# Editing a minibinder against Thermoplasma RNA 2',3'-cyclic phosphodiesterase

Target sequence: MRAFIAVQIRPSDYLSNVFREFSRIKGIKVVEHTNIHLTIKFLGEIDERKTEEICEGIKNLRAQEFDIETEGIGAFPSMSRPRVIYVDCRSDGLYQLLAEVGKFVTLEKDFVPHITIGRVKQKIIMPHIEFKSEKYHIDEVCLFSSDLRPSGPVYTKVCCNKLAPQASE

Starting binder, 81 residues: MEELLKRVEKELEGRPELEMVKNWVKKNYSALEEYVSLGVEPGMTMEDAEDEVVIFVKAGLEKGLPMSRVLSLIEDEFFMN

The two are predicted to dock like this:
């Protein structure tokens, strides 16, 4: 199965509206509300044995809840030739989760987090959006499967870990 | 796949990212073929898909981005959308 490790993002009303504004543009396939996420590692095609190994790592990892801060809208390869449209993010707390995930999968140094808004399927002009930074609280990490269909991807949670709440002091 | 590997070798000649991208191409080439064959992007040929990979790699180098982020964006384009 095609799989990736990610944290789900439950969008605020503001962020949901940003996604809706992009969905009004013809030629953009916008990520569905329930599929909004920040990818930690794309695994590609993995078999059942590898899936069980990764799920064991996920279920046994020990990491604390943390925040992600959204910073702005970007596009790759460029704003004039957008193919992937995304929200740039930062998070100090993400690194302890990355360290735990790194115990059972290879992660690249210099990880730069983002949230994909959508993928461009025909030429568009990027809208001007004054972006408002927001914090998102993350309390879970999952292995997802992705089934690519003519209508788009179907994501399924394969296994998850509920992150530890901040210690009471 | 051989043509894409040659193009990647040319763009990344002498760079430390070369082996990472070559390995990524070898691992993911069949998934790229599946994307094209499913007609998710109507009229896209395999040459068009290979062009996009090279364009992303070049743009990432020009912008000074970590190659892992560039490859993640390619995956968003073809494999996760």
């Amino acid at each position: 199965m095609r799989a990736f490790i990610a944290v789900q993002i439950r969008p605020s009303d503001y962020l949901s509206n940003v996604f809706r504004e992009f969905s009004r543009i013809k030629g953009i396939k916008v990520v569905e509300h329930t599929n909004i996420h920040l990818t930690i590692k794309f695994l590609g095609e993995i078999d059942e044995r590898k899936t069980e190994e990764i799920c064991e790592g996920i279920k046994n990892l020990r990491a604390q809840e943390f925040d992600i801060e959204t910073e702005g809208i970007g596009a790759f390869p460029s704003m004039s030739r957008p193919r992937v449209i995304y929200v740039d993010c930062r998070s100090d707390g993400l690194y302890q989760l990355l360290a735990e995930v790194g115990k059972f999968v290879t992660l690249e140094k210099d990880f730069v987090p983002h949230i994909t808004i959508g993928r461009v399927k025909q030429k568009i002009i990027m809208p001007h959006i004054e972006f408002k930074s927001e914090k998102y609280h993350i309390d879970e990490v999952c292995l997802f499967s992705s089934d690519l269909r003519p209508s788009g991807p179907v994501y399924t949670k394969v296994c998850c870990n509920k992150l530890a709440p901040q210690a009471s002091e | 796949m051989e043509e894409l590997l040659k193009r990647v070798e040319k763009e990344l000649e002498g760079r430390p990212e070369l082996e990472m991208v070559k390995n990524w191409v070898k691992k993911n080439y069949s998934a790229l073929e599946e994307y094209v064959s499913l007609g998710v992007e109507p009229g896209m040929t395999m040459e068009d898909a290979e062009d996009e990979v090279v364009i992303f790699v070049k743009a990432g180098l020009e912008k000074g981005l970590p190659m892992s982020r560039v490859l993640s964006l390619i995956e968003d384009e073809f494999f996760m959308n």

All structures and binding effects here are computed estimates that only experiments could confirm.

## A59G

Q: Does A59G give the binder better predicted affinity than the starting design has?

A: No, far poorer. In helix 3, the binder's A59 rests against target F76 and P77, whereas glycine only grazes F76. Removing the methyl group probably leaves a gap and may loosen the helix.

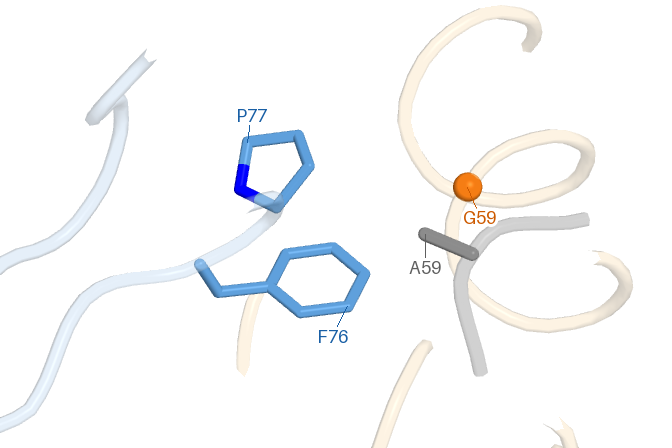
A59G beside target F76 and P77, with the old side chain gray, the new one orange and target residues blue. Throughout, dashed lines are the polar contacts of just the one model drawn; only those that persist from model to model count as bonds in the text.

## E41S + M80S

Q: Is E41S + M80S predicted to gain or lose affinity?

A: It loses a great deal. The binder's loop residue E41 forms a salt bridge with target R83, and M80, in the tail, nestles against target F4, H37, T39 and F42. With both serines, no reliable binding arrangement emerges, and their effects cannot be separated.

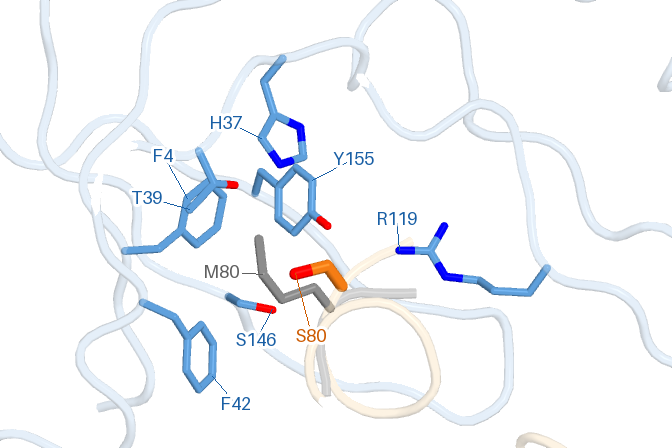
M80S near target F4, H37, T39 and F42.

## D76H

Q: How would you describe the predicted impact of D76H on binding?

A: Negative, most likely. In helix 4, the binder's D76 hydrogen-bonds to target H114 and T116. Histidine keeps the H114 bond and touches target T39 but loses the T116 bond, suggesting that a compact carboxylate fits better.

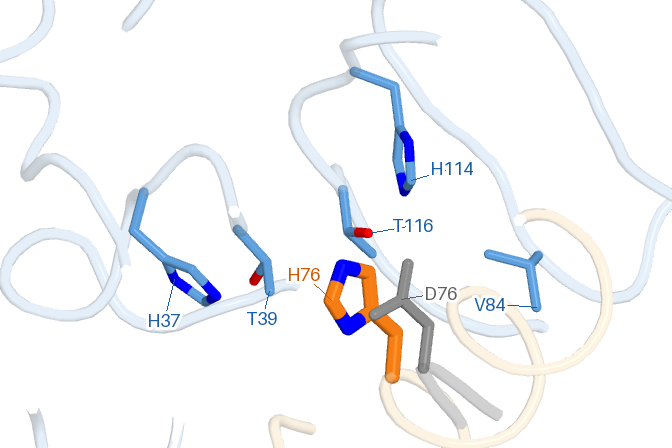
D76H among target T39, H114 and T116.

## S68D + M80S

Q: Does modelled binding rise after S68D + M80S?

A: No, it falls sharply, and the binder's placement becomes uncertain. Its S68, in helix 4, lies against target E108, which could repel an aspartate. However, M80's nonpolar side chain goes too, so the cause is unresolved.

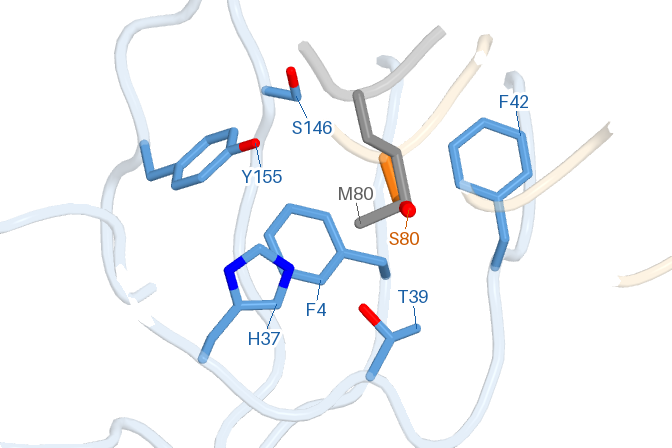
M80S beside target F4, F42 and Y155.

## E34D + F56I

Q: Should I prioritize E34D + F56I when choosing binders to make?

A: No; predicted binding drops steeply. The binder's E34, in helix 2, pairs with target R2, while F56, in helix 3, contacts target F76, P77, R83 and V84. The variant has no convincing docked position. A shorter acid, the missing ring, or both could be responsible.

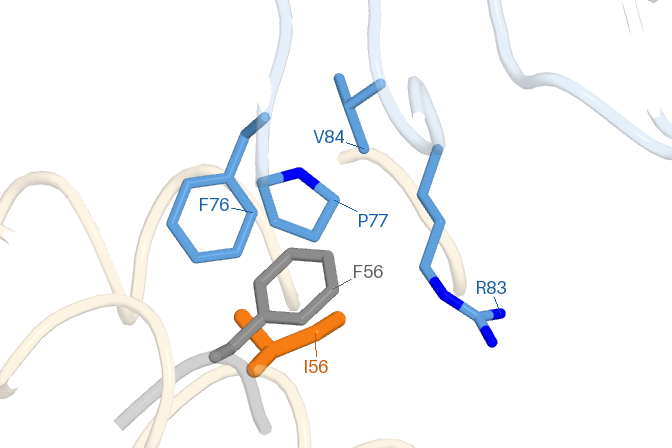
F56I facing target F76, P77, R83 and V84.

## E41W + A59N

Q: Does E41W + A59N improve predicted affinity over the current lead?

A: No, it is much poorer. The pair removes the binder's charge opposite target R83 and puts a larger, polar group where alanine met target F76 and P77. The modelled complex is too uncertain to show which matters.

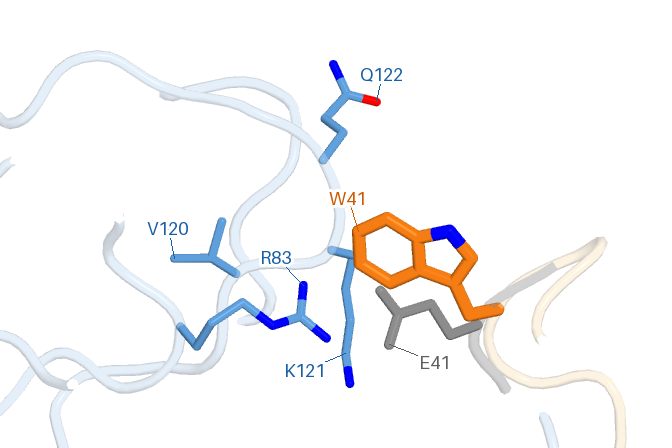
E41W near target R83 and K121, with the variant laid onto the earlier design's pose.

## M80E

Q: Does the M80E variant gain or lose modelled affinity?

A: It loses heavily. Glutamate hydrogen-bonds to target H37 and T39 but gives up methionine's packing against target F4 and F42. The new bonds may not repay the cost of taking a charge out of water beside these rings.

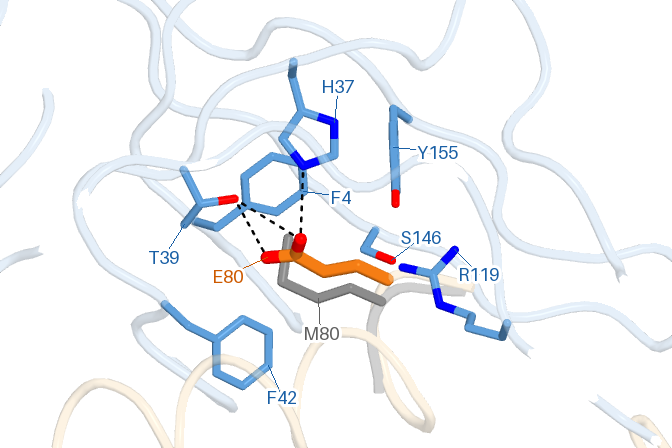
M80E among target F4, H37, T39 and F42.

## N81V

Q: What impact is N81V expected to have on binding?

A: Positive, most likely. The binder's terminal N81 leans on target R119; valine also reaches target K29, V31 and G118, and this extra packing may explain the gain. Meanwhile, binder E41 switches its salt bridge from target R83 to R119. N81V joins the current lead.

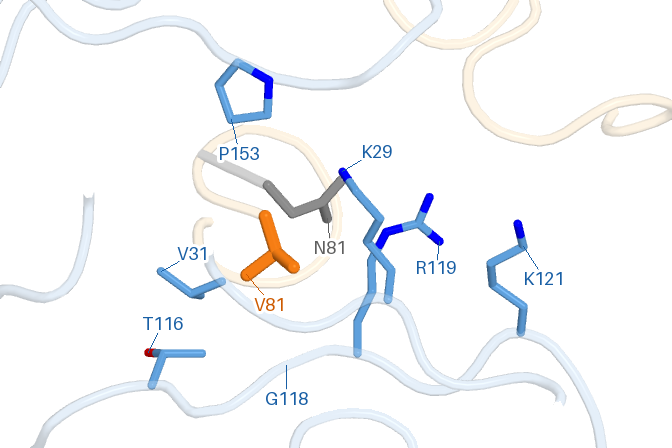
N81V against target K29, V31, G118 and R119.

## M80S

Q: With V81 in place, does predicted binding rise after M80S?

A: No, it stays about flat, so the current lead keeps methionine. Serine leaves target F4, H37 and F42, touches target P153 and retains the backbone hydrogen bond to target Y155. A large side chain thus seems dispensable in this background, which cautions against blaming M80S alone for the earlier paired losses.

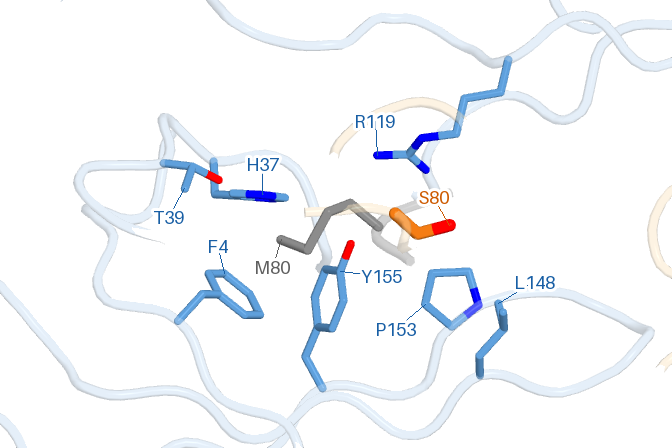
M80S near target F4, H37, P153 and Y155.

## I55T + M80F

Q: Should I prioritize I55T + M80F?

A: Yes; predicted binding rises, and both edits enter the current lead. Binder position 55, in helix 3, only brushes target P77 before the edit, and P77 and R81 afterward. F80 lies against target R119 instead of methionine's partners, and binder E52 gains a salt bridge to target R81. Neither edit can be credited alone.

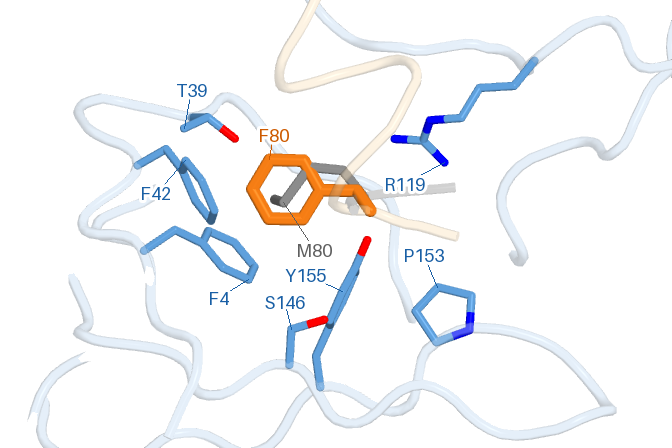
M80F near target F4, F42 and R119.

## V81N

Q: Does V81N give better predicted affinity than the current lead has?

A: No, far poorer. Binder V81 now only skims target R119, and asparagine makes glancing contacts with it and several other target residues. Binder R69 also loses packing against target H114. Valine is again favored, though these contacts hardly explain the size of the drop.

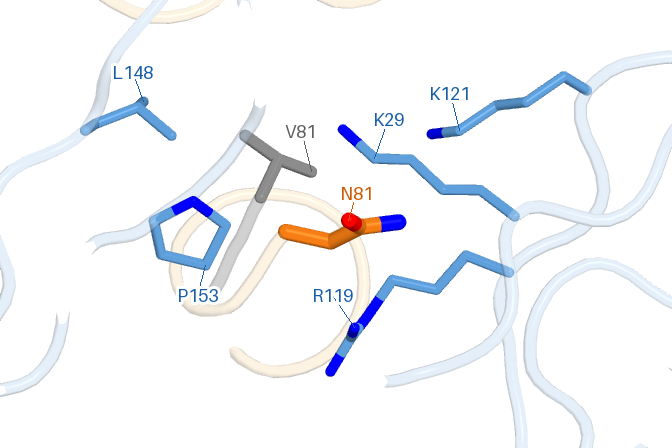
V81N near target K29, R119, K121, L148 and P153.

## R69T

Q: Is R69T expected to gain or lose affinity?

A: It loses a lot. From helix 4, binder R69 forms a salt bridge with target D88 and hydrogen-bonds to target H114 and the V112 backbone. Threonine only grazes target D110 and V112, apparently lacking the reach and charge for that network.

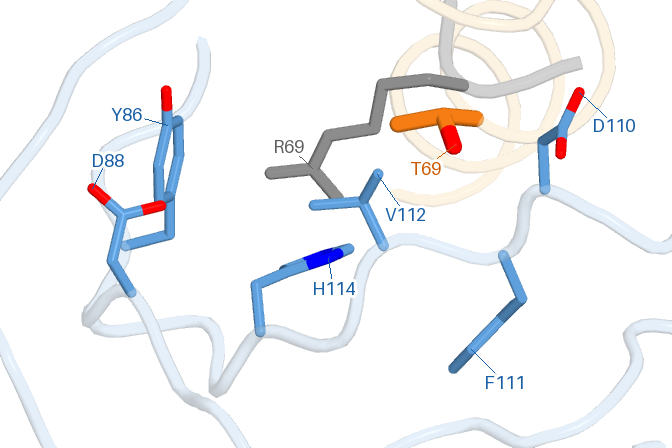
R69T facing target D88, V112 and H114.

## E52D

Q: How would you describe the modelled impact of E52D?

A: Strongly negative, most likely. In helix 3, binder E52 bridges to both target R81 and R83. Aspartate keeps only R83, suggesting that length matters as well as charge.

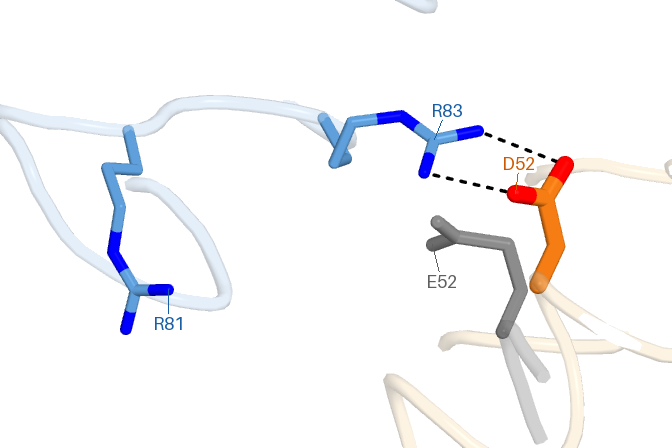
E52D beside target R81 and R83.

## E75I

Q: Does computed binding rise after E75I?

A: No, it falls. At this helix 4 position in the binder, both glutamate and isoleucine touch target F42. The contacts do not explain the loss.

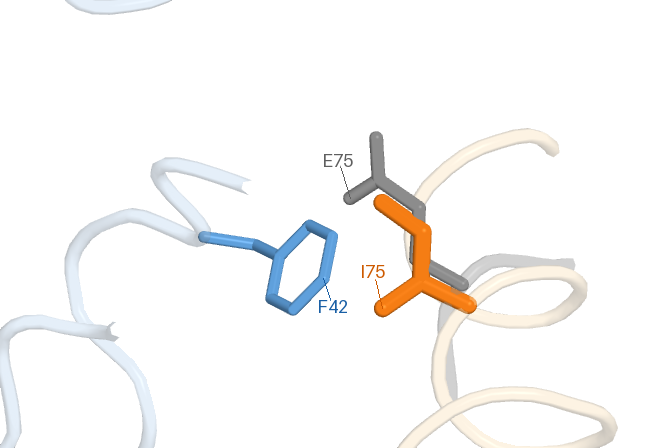
E75I against target F42.

## E41M + A59L

Q: Should I prioritize E41M + A59L?

A: No; predicted binding plunges, leaving no dependable binding arrangement. Methionine cannot replace binder E41's salt bridges, now with target R83 and K121, and leucine may crowd target F76 and P77. Either could contribute.

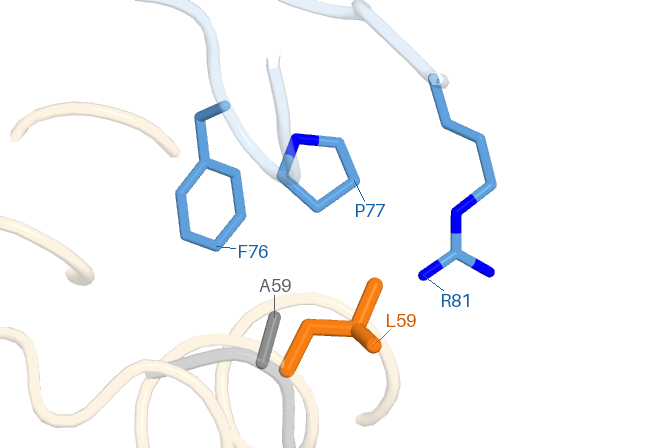
A59L near target F76, P77 and R81.

## E77L

Q: Does E77L give better predicted affinity than the current lead has?

A: Yes, and it is carried forward. In helix 4, binder E77 forms salt bridges with target R83 and K121. Leucine gives these up but packs against target R83 and V84, while binder F80 gains contact with target H37 and T39. The added packing seems to outweigh the lost charge pairs.

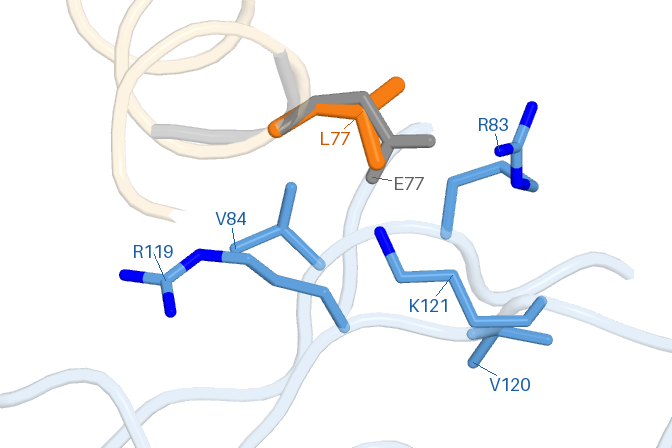
E77L among target R83, V84 and K121.

## E52L + L65G

Q: Does E52L + L65G gain or lose predicted affinity?

A: It loses badly. The binder shifts on the target, and position 52 trades its salt bridges with target R81 and R83 for contact with target R2. In the loop before helix 4, glycine loses L65's hold on target F76. Binder R69 also loses hydrogen bonds, and the two edits' shares are unknown.

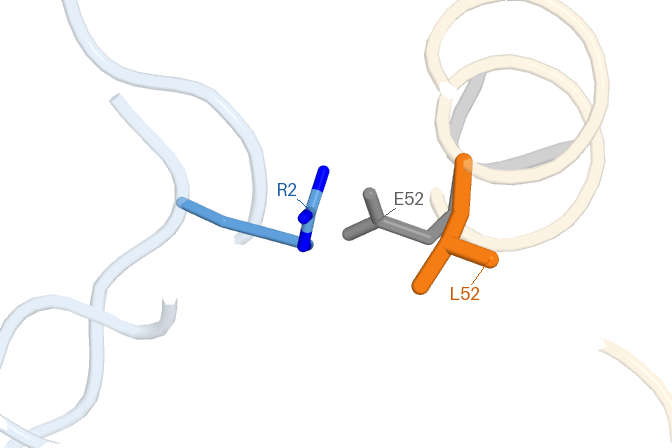
E52L near target R2, with the old binder laid onto the new pose.

## The final design

The best design overall carries I55T + E77L + M80F + N81V. It is predicted to bind far better than the start, with a confidently modelled interface.

Final sequence: MEELLKRVEKELEGRPELEMVKNWVKKNYSALEEYVSLGVEPGMTMEDAEDEVVTFVKAGLEKGLPMSRVLSLIEDLFFFV

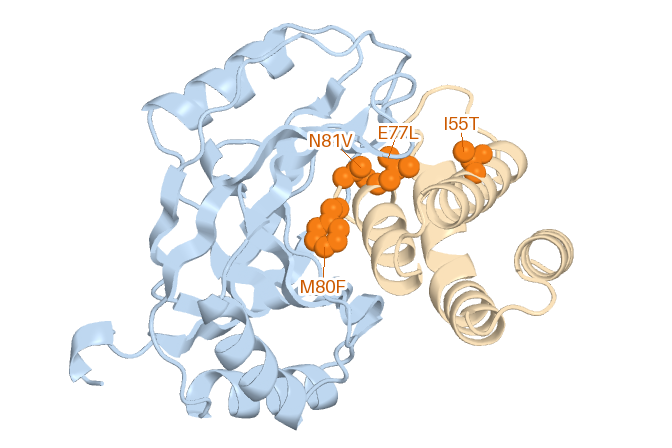
The final complex, with the target pale blue, the binder pale orange and side chains that differ from the start as orange spheres.

## What this target wants

The predictions favor nonpolar cover for the target's F76 and P77 patch. Binder F56 and A59 meet both residues, while L65 and L73 add to the packing on F76. Alanine is preferred to glycine at 59; larger residues there fared poorly but were tried only in pairs.

They also favor charged side chains of the right length. In the binder, that means glutamate at 52 for target R81 and R83, arginine at 69 for target V112 and H114, and aspartate at 76 for target H114 and T116. Binder E34 and E41 pair with target R2 and R83, though neither was edited alone.

Toward the binder's end, the models prefer leucine at 77, against target R83 and V84, and valine at 81, which finally rests on target L148. Binder F80 settles against target F4, H37, T39 and F42, but its own benefit was never isolated, and serine was tolerated there in one background.

On these predictions, avoid shortening binder E52 or R69, placing histidine at 76 or glutamate at 80, and restoring asparagine at 81. Nonpolar edits need judging site by site: replacing glutamate is favored with leucine at 77, but not with isoleucine at 75.